# Substitutions in a minibinder against eukaryotic translation initiation factor 6

Our target was eukaryotic translation initiation factor 6.

Target sequence: MAVRAQFENSNELGVFSRLTNSYCLVAIGGSENFYSVFESELGDVIPVVHASIAGTRIVGRLSAGNRKGLLVPSTTTDQELQHLRNSLPDSVKIQRIEERLSALGNVIACNDYVALVHPDIDRETQEIIRDVLEVEVFTQTIAGNVLVGSYCAISNQGGLVHPRTTVQDQDELSSLLQIPLVVRFV

Starting minibinder: REVFEFESLEEIQEVAEELAEESKDDNFIVVLKVKFDDGSESIVLLAFSDDDDDGDDEPEITSAQFVDR

In silico complex, binder last:
């Protein structure tokens, strides 16, 4: 089944949402068409939570998470954090972190077993990622770019990588992640 | 709703390309419900860029998110 929708003159799915295997965050302040995609397709599978992070709608760029946890930047307000704690399943750990690279969705790409992270992520942050998301953590680049969360998307079953990723790099990443990878369209 | 059986993400990409050609002038999201050969299932959300009339280039996947079931 395929459904089409438009996001506020933009198709920036990764900016305004964060999907995991146990919850979905969607940005507040969107249109009914925006929300209907998530509610109709995911609402019976996982909770769909309307949120803001750090007073913004860019929840996909500012958060990183998987079924076991959610990481948000230190600029996340107490009210936003409490809303997340009230709305997400009790099993999901929520951690506000002191990381200088605060666009967590750009610098972390993860599934439920592995996280790829920006090479300059603090070691303390890497330990928090390991503990909260319960993953193995690897520093990595994708097609030479350090913003791994923007240059790939991974699930437990497979993933997509940036088109400029070489075949050799794709094979190495696929072996590291233990999932098949496909390059995006040109 | 239909569940499509795909052997790979490449097959998902082919279906999404065909849908994108029908919607050449719009930015859009495709939601696919996928059943893999091992019986596992995923919901896949793909965002496409549909650039204005600047050529014959195929739409690009700009974002992907997954829910594994």
């Amino acid at each position: 089944m395929a459904v089409r929708a438009q996001f506020e003159n933009s198709n920036e799915l990764g900016v305004f949402s964060r999907l995991t295997n146990s919850y979905c965050l969607v940005a507040i302040g969107g249109s009914e068409n925006f929300y209907s995609v998530f509610e109709s397709e995911l609402g019976d599978v996982i909770p769909v939570v309307h949120a803001s992070i750090a007073g913004t709608r860019i929840v996909g760029r500012l958060s990183a998470g998987n079924r076991k946890g959610l990481l948000v930047p230190s600029t996340t307000t107490d009210q936003e954090l409490q809303h997340l704690r009230n709305s997400l399943p009790d099993s999901v750990k929520i951690q506000r972190i002191e990381e200088r690279l605060s666009a967590l969705g750009n610098v972390i790409a993860c599934n439920d077993y592995v996280a790829l992270v920006h090479p300059d992520i603090d070691r303390e942050t890497q330990e928090i990622i390991r503990d909260v998301l319960e993953v193995e953590v690897f520093t990595q680049t994708i097609a030479g770019n350090v913003l791994v969360g923007s240059y790939c998307a991974i699930s437990n079953q497979g993933g997509l990588v940036h088109p400029r990723t070489t075949v050799q790099d794709q094979d190495e990443l696929s072996s590291l992640l233990q999932i098949p990878l496909v390059v995006r369209f040109v | 709703r239909e569940v499509f059986e795909f052997e790979s993400l490449e097959e998902i990409q082919e279906v999404a390309e065909e849908l994108a050609e029908e919607s050449k002038d719009d930015n859009f999201i495709v939601v696919l419900k996928v059943k893999f050969d091992d019986g596992s299932e995923s919901i896949v959300l793909l965002a496409f860029s549909d650039d204005d009339d600047d050529g014959d280039d195929e739409p690009e996947i700009t974002s992907a998110q997954f829910v594994d079931r």

Every structure and outcome here was computed, and none was measured in an experiment.

## 1. V31P, L45V and Q65H

The first variant combined V31P, L45V and Q65H, in the binder's second, third and fourth strands, and scored below the starting design, which remained our reference, the best design so far. Neither could be placed reliably on the target, so we had no contacts to explain the difference.

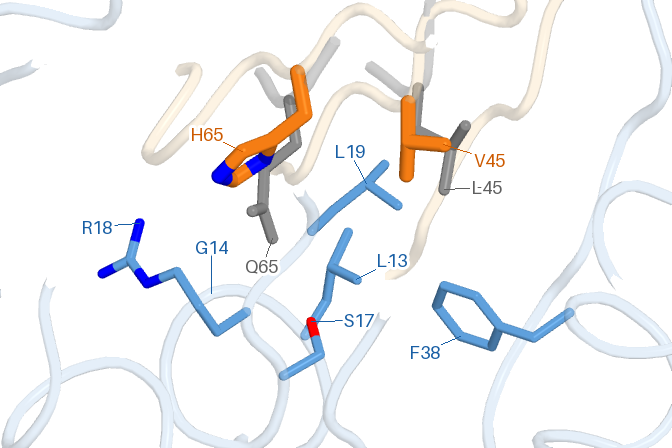
Q65H and L45V near target Leu13, Ser17, Leu19 and Phe38, with old side chains in gray, new ones in orange and target residues in blue. The close-ups each come from a single predicted structure, whose polar contacts are dashed; some don't hold up in repeat predictions, and the text doesn't count them.

## 2. I43L, L45T and S49L

Next came I43L, L45T and S49L, all in the third strand, and predicted affinity decreased. The substitutions reshuffled polar and hydrophobic side chains along the strand, but with the binding mode still uncertain, the cause stayed open.

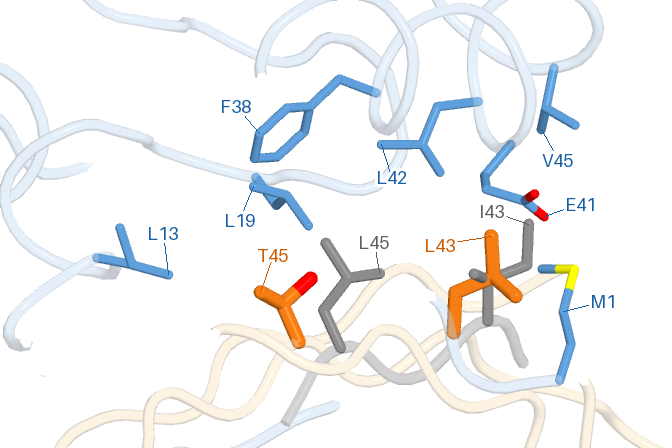
I43L and L45T, shown with target Leu13, Phe38, Glu41 and Leu42.

## 3. N27L and D68L

N27L in a loop and D68L in the fourth strand were together predicted to be damaging. Both replaced a polar side chain with leucine, yet the added hydrophobic surface produced no well-defined complex. The reference stayed as it was.

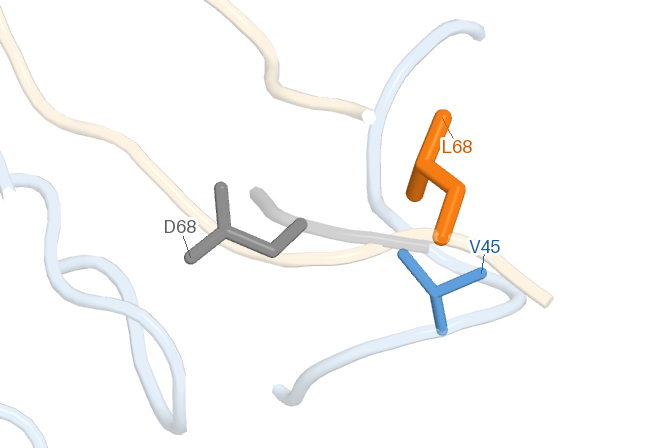
D68L near target Val45, with the old binder superimposed on the new pose.

## 4. E2F and V67T

With E2F near the amino terminus and V67T in the fourth strand, the variant was expected to be a weaker binder. Threonine resembles valine in shape but carries a hydroxyl in place of a methyl. Without a dependable placement, we could not tell whether that polarity mattered.

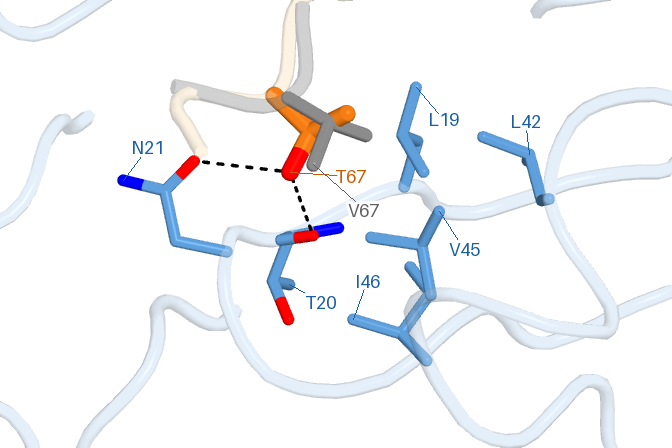
V67T among target Leu19, Asn21, Val45 and Ile46.

## 5. R1M and N27F

The loop substitutions R1M and N27F left predicted affinity about the same. Removing a positive charge and adding an aromatic ring did not settle the binder on the target, and neither was kept.

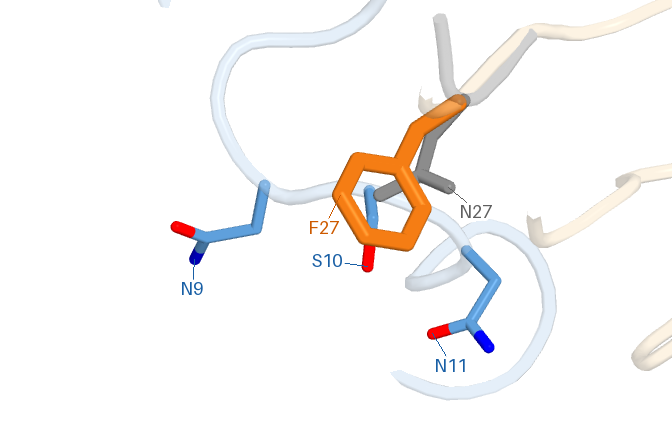
N27F beside target Asn9, Ser10 and Asn11.

## 6. Q13A and V67L

Q13A in the helix and V67L in the fourth strand were predicted to be advantageous, and this variant became the reference. For the first time, the binder had a defined position. Its Ala13 rested against target Arg184, while its Leu67 nestled among target Leu19, Asn21, Val45 and Ile46.

Why might that help? Leucine reaches farther than valine and may have filled this mostly hydrophobic patch better, while the small alanine may have let the helix approach. Because they arrived together, we could not divide the credit.

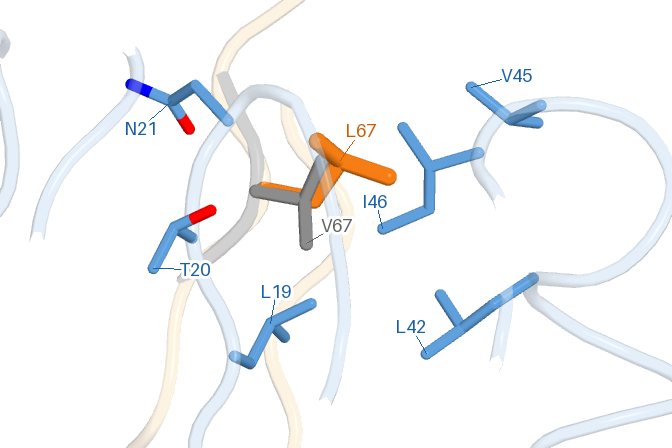
V67L with target Leu19, Asn21, Val45 and Ile46.

## 7. L19F and L67P

Predicted affinity decreased sharply with L19F in the helix and L67P in the fourth strand. In the reference, binder Leu19 only grazed target Ala2 and Arg4, whereas binder Leu67 occupied the patch around target Val45 and Ile46. The variant lost its reliable placement altogether.

Proline lacks a backbone amide hydrogen and fits poorly in strands, making it the natural suspect, although the bulkier phenylalanine could also have contributed.

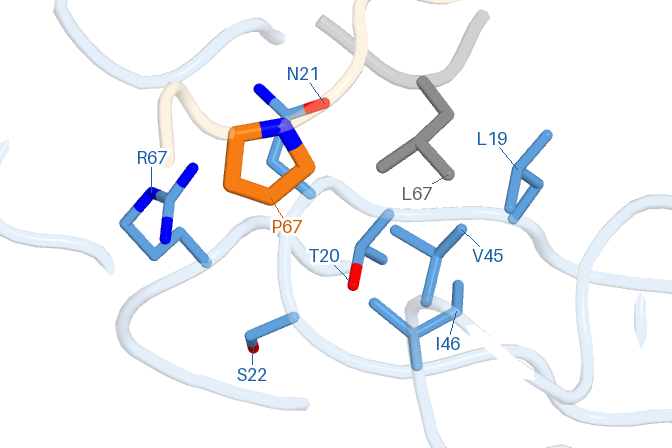
L67P near target Leu19, Asn21, Val45 and Ile46, with the variant superimposed on the earlier design's pose.

## 8. R1S, S23N and S63N

The variant carrying R1S and S23N in loops, plus S63N in the fourth strand, scored above the reference and replaced it. Binder Ser1 still touched target Met1 but gave up Val3, which binder Val31 now contacted. Binder Asn23 preserved serine's hydrogen bond to target Arg4.

At binder position 63, serine had touched target Leu13 and hydrogen-bonded to the Gly14 backbone; asparagine lay against both without that bond. These modest rearrangements offered no clear explanation for the gain.

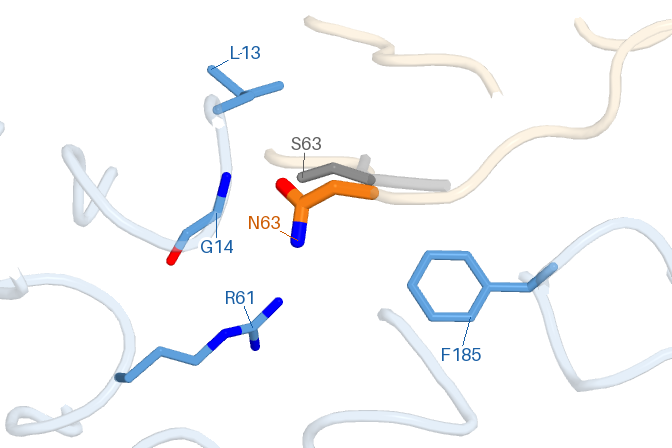
S63N alongside target Leu13, Gly14, Arg61 and Phe185.

## 9. E14D and I61L

Together, E14D in the helix and I61L in the fourth strand were expected to reduce affinity. Binder position 14 lost only a glancing contact with target Arg184. Binder Ile61, however, had packed against target Leu160, Arg184 and Phe185 and shared a main-chain hydrogen bond with Val186. Leucine retained only Arg184.

The salt bridge from binder Glu10 to target Arg184 also disappeared, as did binder Phe4's contact with target Ala2. Isoleucine's branching near the backbone favors strands and plausibly held this segment in register, though I61L was not tested alone.

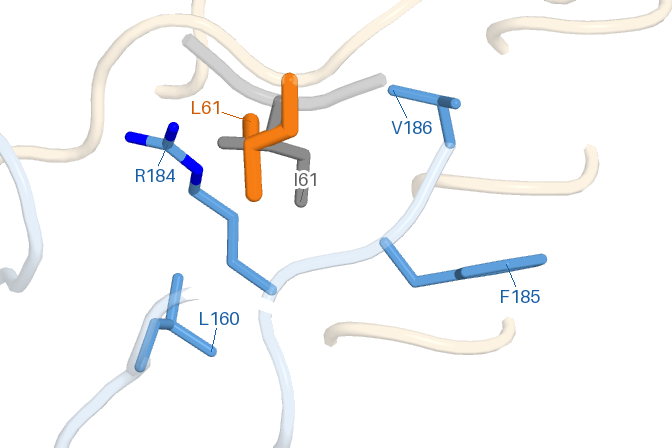
I61L with target Leu160, Arg184, Phe185 and Val186.

## 10. N63G and Q65L

N63G and Q65L, both in the fourth strand, were predicted to be tolerated, leaving the reference unchanged. Glycine surrendered most of the packing against target Leu13 and Gly14, and binder Phe4 left target Ala2.

Binder Gln65 had hydrogen-bonded to the backbone of target Leu13, Ser17 and Leu19, and to the Ser17 side chain. Leucine cannot make those bonds, but it lay against target Leu13, Leu19 and Phe38. Hydrophobic contact may therefore have compensated for the polar network.

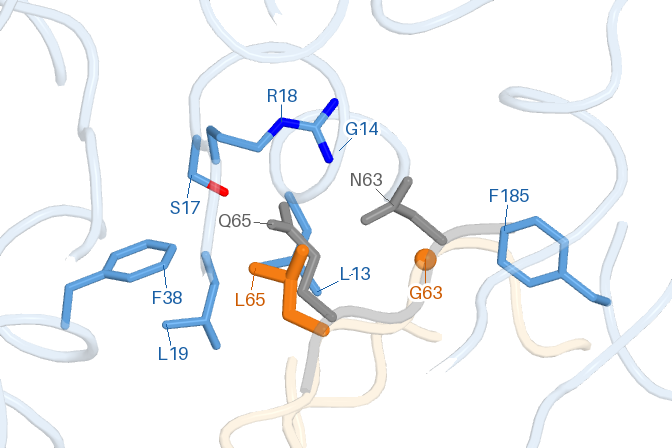
Q65L and N63G near target Leu13, Gly14, Ser17, Leu19, Phe38 and Phe185.

## 11. E17R and L32I

With E17R in the helix and L32I in the second strand, the variant scored about level with the reference and was set aside. Reversing the charge at binder position 17 removed a salt bridge to target Arg184. Binder Ile32 merely brushed target Met1 and Ala2, where leucine had sat against Ala2.

Elsewhere, binder Val31 lost its packing with target Val3, while binder Asn27 gained contact and a hydrogen bond with target Glu8, perhaps offsetting the losses.

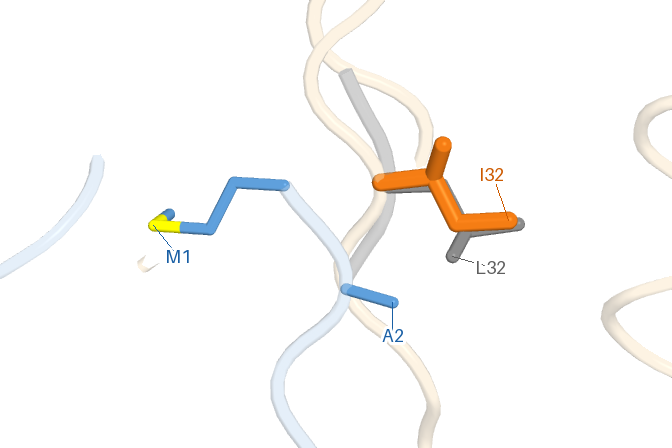
L32I beside target Met1 and Ala2.

## 12. E17Y and L32M

At the same positions, E17Y and L32M made little difference to predicted affinity and were not retained. Binder Tyr17 leaned on target Arg184 without the salt bridge, and binder Met32 maintained contact with target Ala2. Once again, a negative charge at position 17 appeared dispensable.

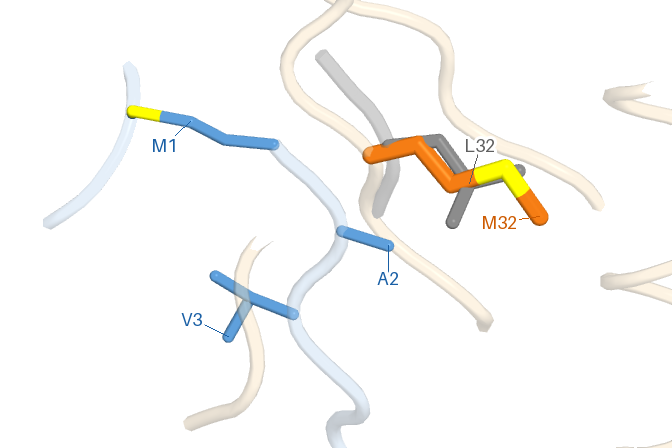
L32M beside target Met1, Ala2 and Val3.

## 13. L9F and E17D

The helix substitutions L9F and E17D were expected to enhance affinity greatly, giving us a new reference. Binder Leu9 had covered target Gly158, Gly159, Leu160 and Val182; phenylalanine held those and extended to Gln157 and Pro180. Binder Asp17 kept the salt bridge to target Arg184 but not glutamate's packing.

Binder Glu10 exchanged its salt bridge to target Arg184 for contact with Pro180, binder Val30 met target Arg4, and binder Val31 stopped packing against target Val3. Glycines leave backbone exposed for a flat ring to lie on, so phenylalanine seemed the likelier contributor, although no variant isolated it.

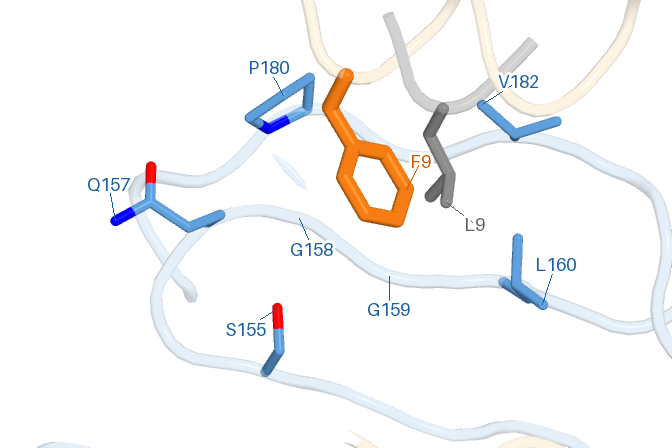
L9F with target Gln157, Gly158, Gly159, Leu160, Pro180 and Val182.

## 14. E10T and S49E

With E10T in the helix and S49E in the third strand, predicted affinity increased, and both were carried forward. Binder Thr10 stayed against target Val182 but no longer reached Pro180. Binder Glu49 settled against target Asn11, whereas serine had only skimmed Ser10.

Binder Asn63 also gained a hydrogen bond to the target Gly14 backbone, while binder Val30 lost target Arg4. A closer fit around target Asn11 and Gly14 may have helped, but either substitution could have been responsible.

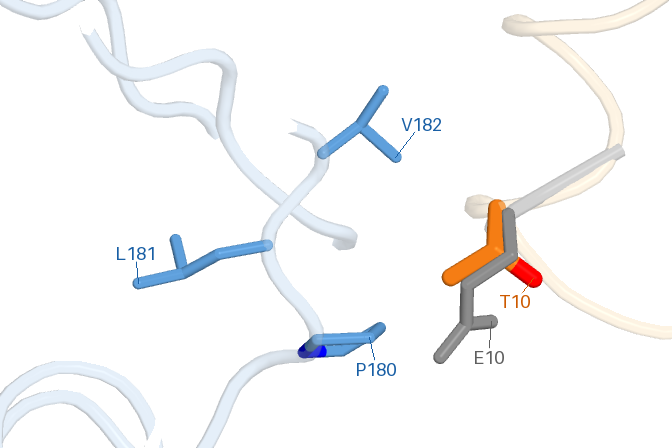
E10T near target Pro180, Leu181 and Val182.

## 15. D26E and D51S

The loop substitutions D26E and D51S were predicted to be neutral, so the reference stood. Binder Asp26 had formed a salt bridge with target Arg4, which the longer glutamate hardly contacted. Binder position 51 made no lasting contact with either side chain. The salt bridge apparently contributed little, as is common for charge pairs exposed to water.

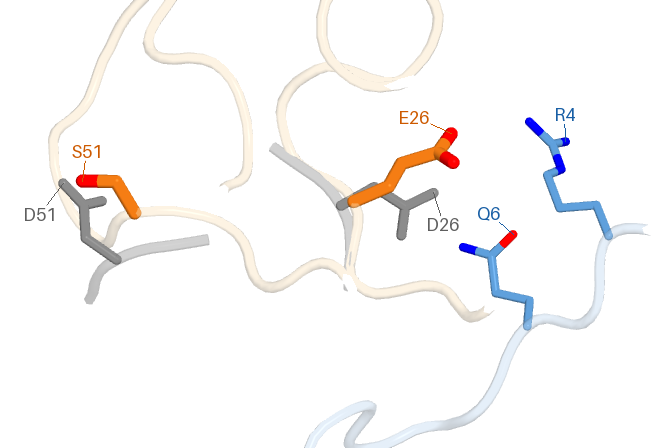
D26E and D51S, shown with target Arg4 and Gln6.

## 16. I61L and Q65L

Combining I61L and Q65L in the fourth strand gave a variant that scored far below the reference. Binder Leu61 lost the main-chain bond to target Val186 and only skimmed Leu160 and Arg184. Binder Leu65 still touched target Leu13 and Leu19, but lacked glutamine's hydrogen bonds and this time did not reach Phe38.

The losses spread: binder Phe9 left target Val182, binder Glu60 left target Val186, and binder Asn63 lost its bond to target Gly14. Since Q65L had been tolerated earlier, I61L looked more responsible, perhaps aggravated by loosening a second anchor on the same strand.

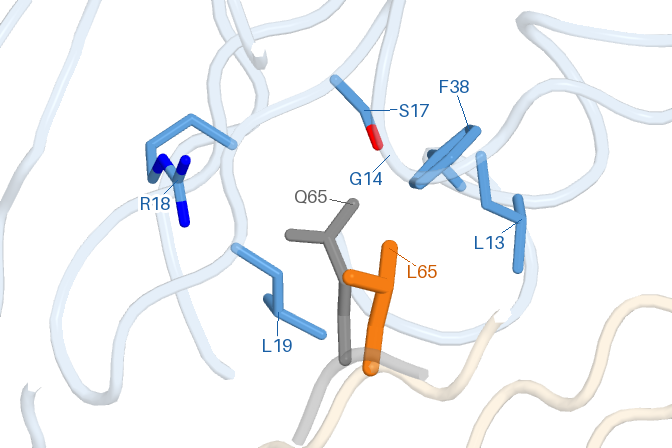
Q65L among target Leu13, Ser17, Leu19 and Phe38.

## 17. D26E and Q65L

Pairing D26E with Q65L produced no appreciable change in predicted affinity, and neither was adopted. Binder Glu26 lost contact with target Arg4, and binder Asn63 no longer packed against target Gly14. Binder Leu65 again traded hydrogen bonds for a hydrophobic seat on target Leu13, Leu19 and Phe38. This supported the idea that position 65 could accept leucine while Ile61 remained.

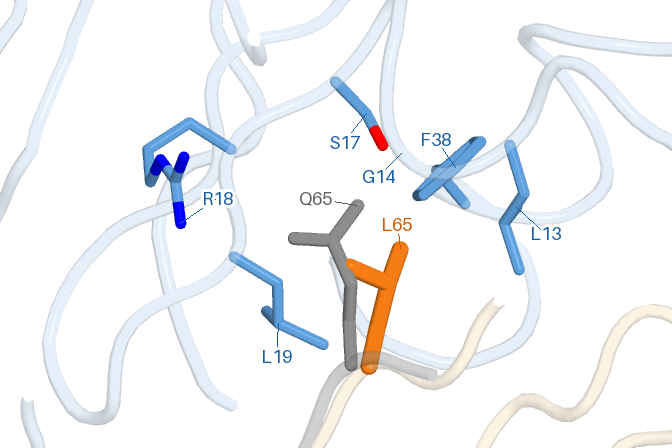
Q65L with target Leu13, Gly14, Ser17, Arg18, Leu19 and Phe38.

## 18. E2R and N27T

With the loop substitutions E2R and N27T, the variant was expected to bind about as well as the reference, which it did not replace. Binder Arg2 kept the main-chain hydrogen bond to target Met1 and added packing there. Binder Thr27 rested on target Ser10, whereas asparagine had grazed Asn11.

Binder Glu49 gained a hydrogen bond to target Ser10, but binder Asn63 lost its hold on target Gly14, so gains and losses may have cancelled.

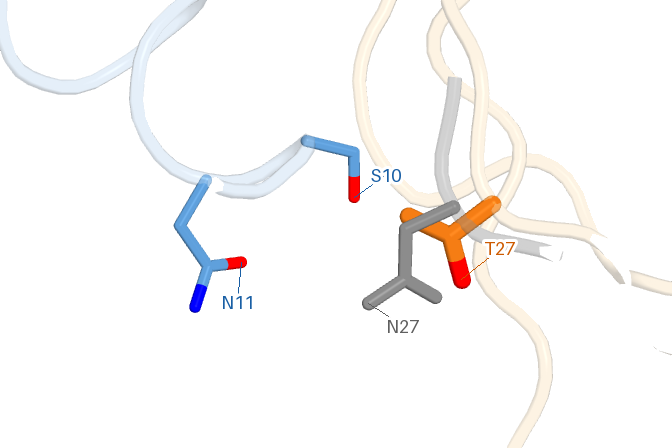
N27T beside target Ser10 and Asn11.

## What the target favors

The best design overall was variant 14, which scored far above the start and had a confidently predicted interface. It carried R1S, L9F, E10T, Q13A, E17D, S23N, S49E, S63N and V67L.

Final sequence: SEVFEFESFTEIAEVADELAEENKDDNFIVVLKVKFDDGSESIVLLAFEDDDDDGDDEPEITNAQFLDR

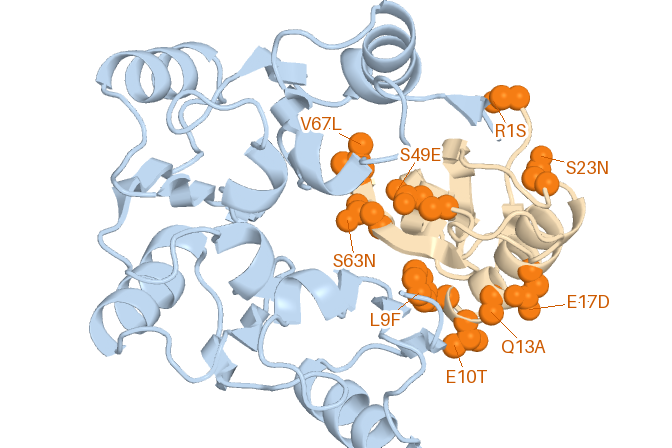
The whole final complex, with the target in pale blue, the binder in pale orange and side chains that differ from the start as orange spheres.

So what should we take away? The predictions favored a well-anchored fourth strand. That meant isoleucine at binder position 61, against target Leu160 and Arg184 with its backbone bonded to Val186, and leucine at 67, in the patch formed by target Leu19, Val45 and Ile46. Between them, binder position 65 accepted either glutamine's hydrogen bonds or leucine's packing.

On the helix, they favored an aromatic ring at position 9 over target Gly158 and Gly159, accompanied by compact Thr10, Ala13 and Asp17, although each preference came from combined substitutions. In the final model, binder Ile29 and Val31 also paired backbones with target Ala5 and Val3, while binder Leu45 covered target Leu13 and Phe38, suggesting a need for hydrophobic, strand-compatible residues there.

Salt bridges from binder positions 17 and 26 appeared optional, and hydrophobic loop substitutions brought no predicted benefit to the starting design. Above all, the predictions argued against variants with proline in an interface strand or leucine at position 61, especially when Gln65 was replaced as well.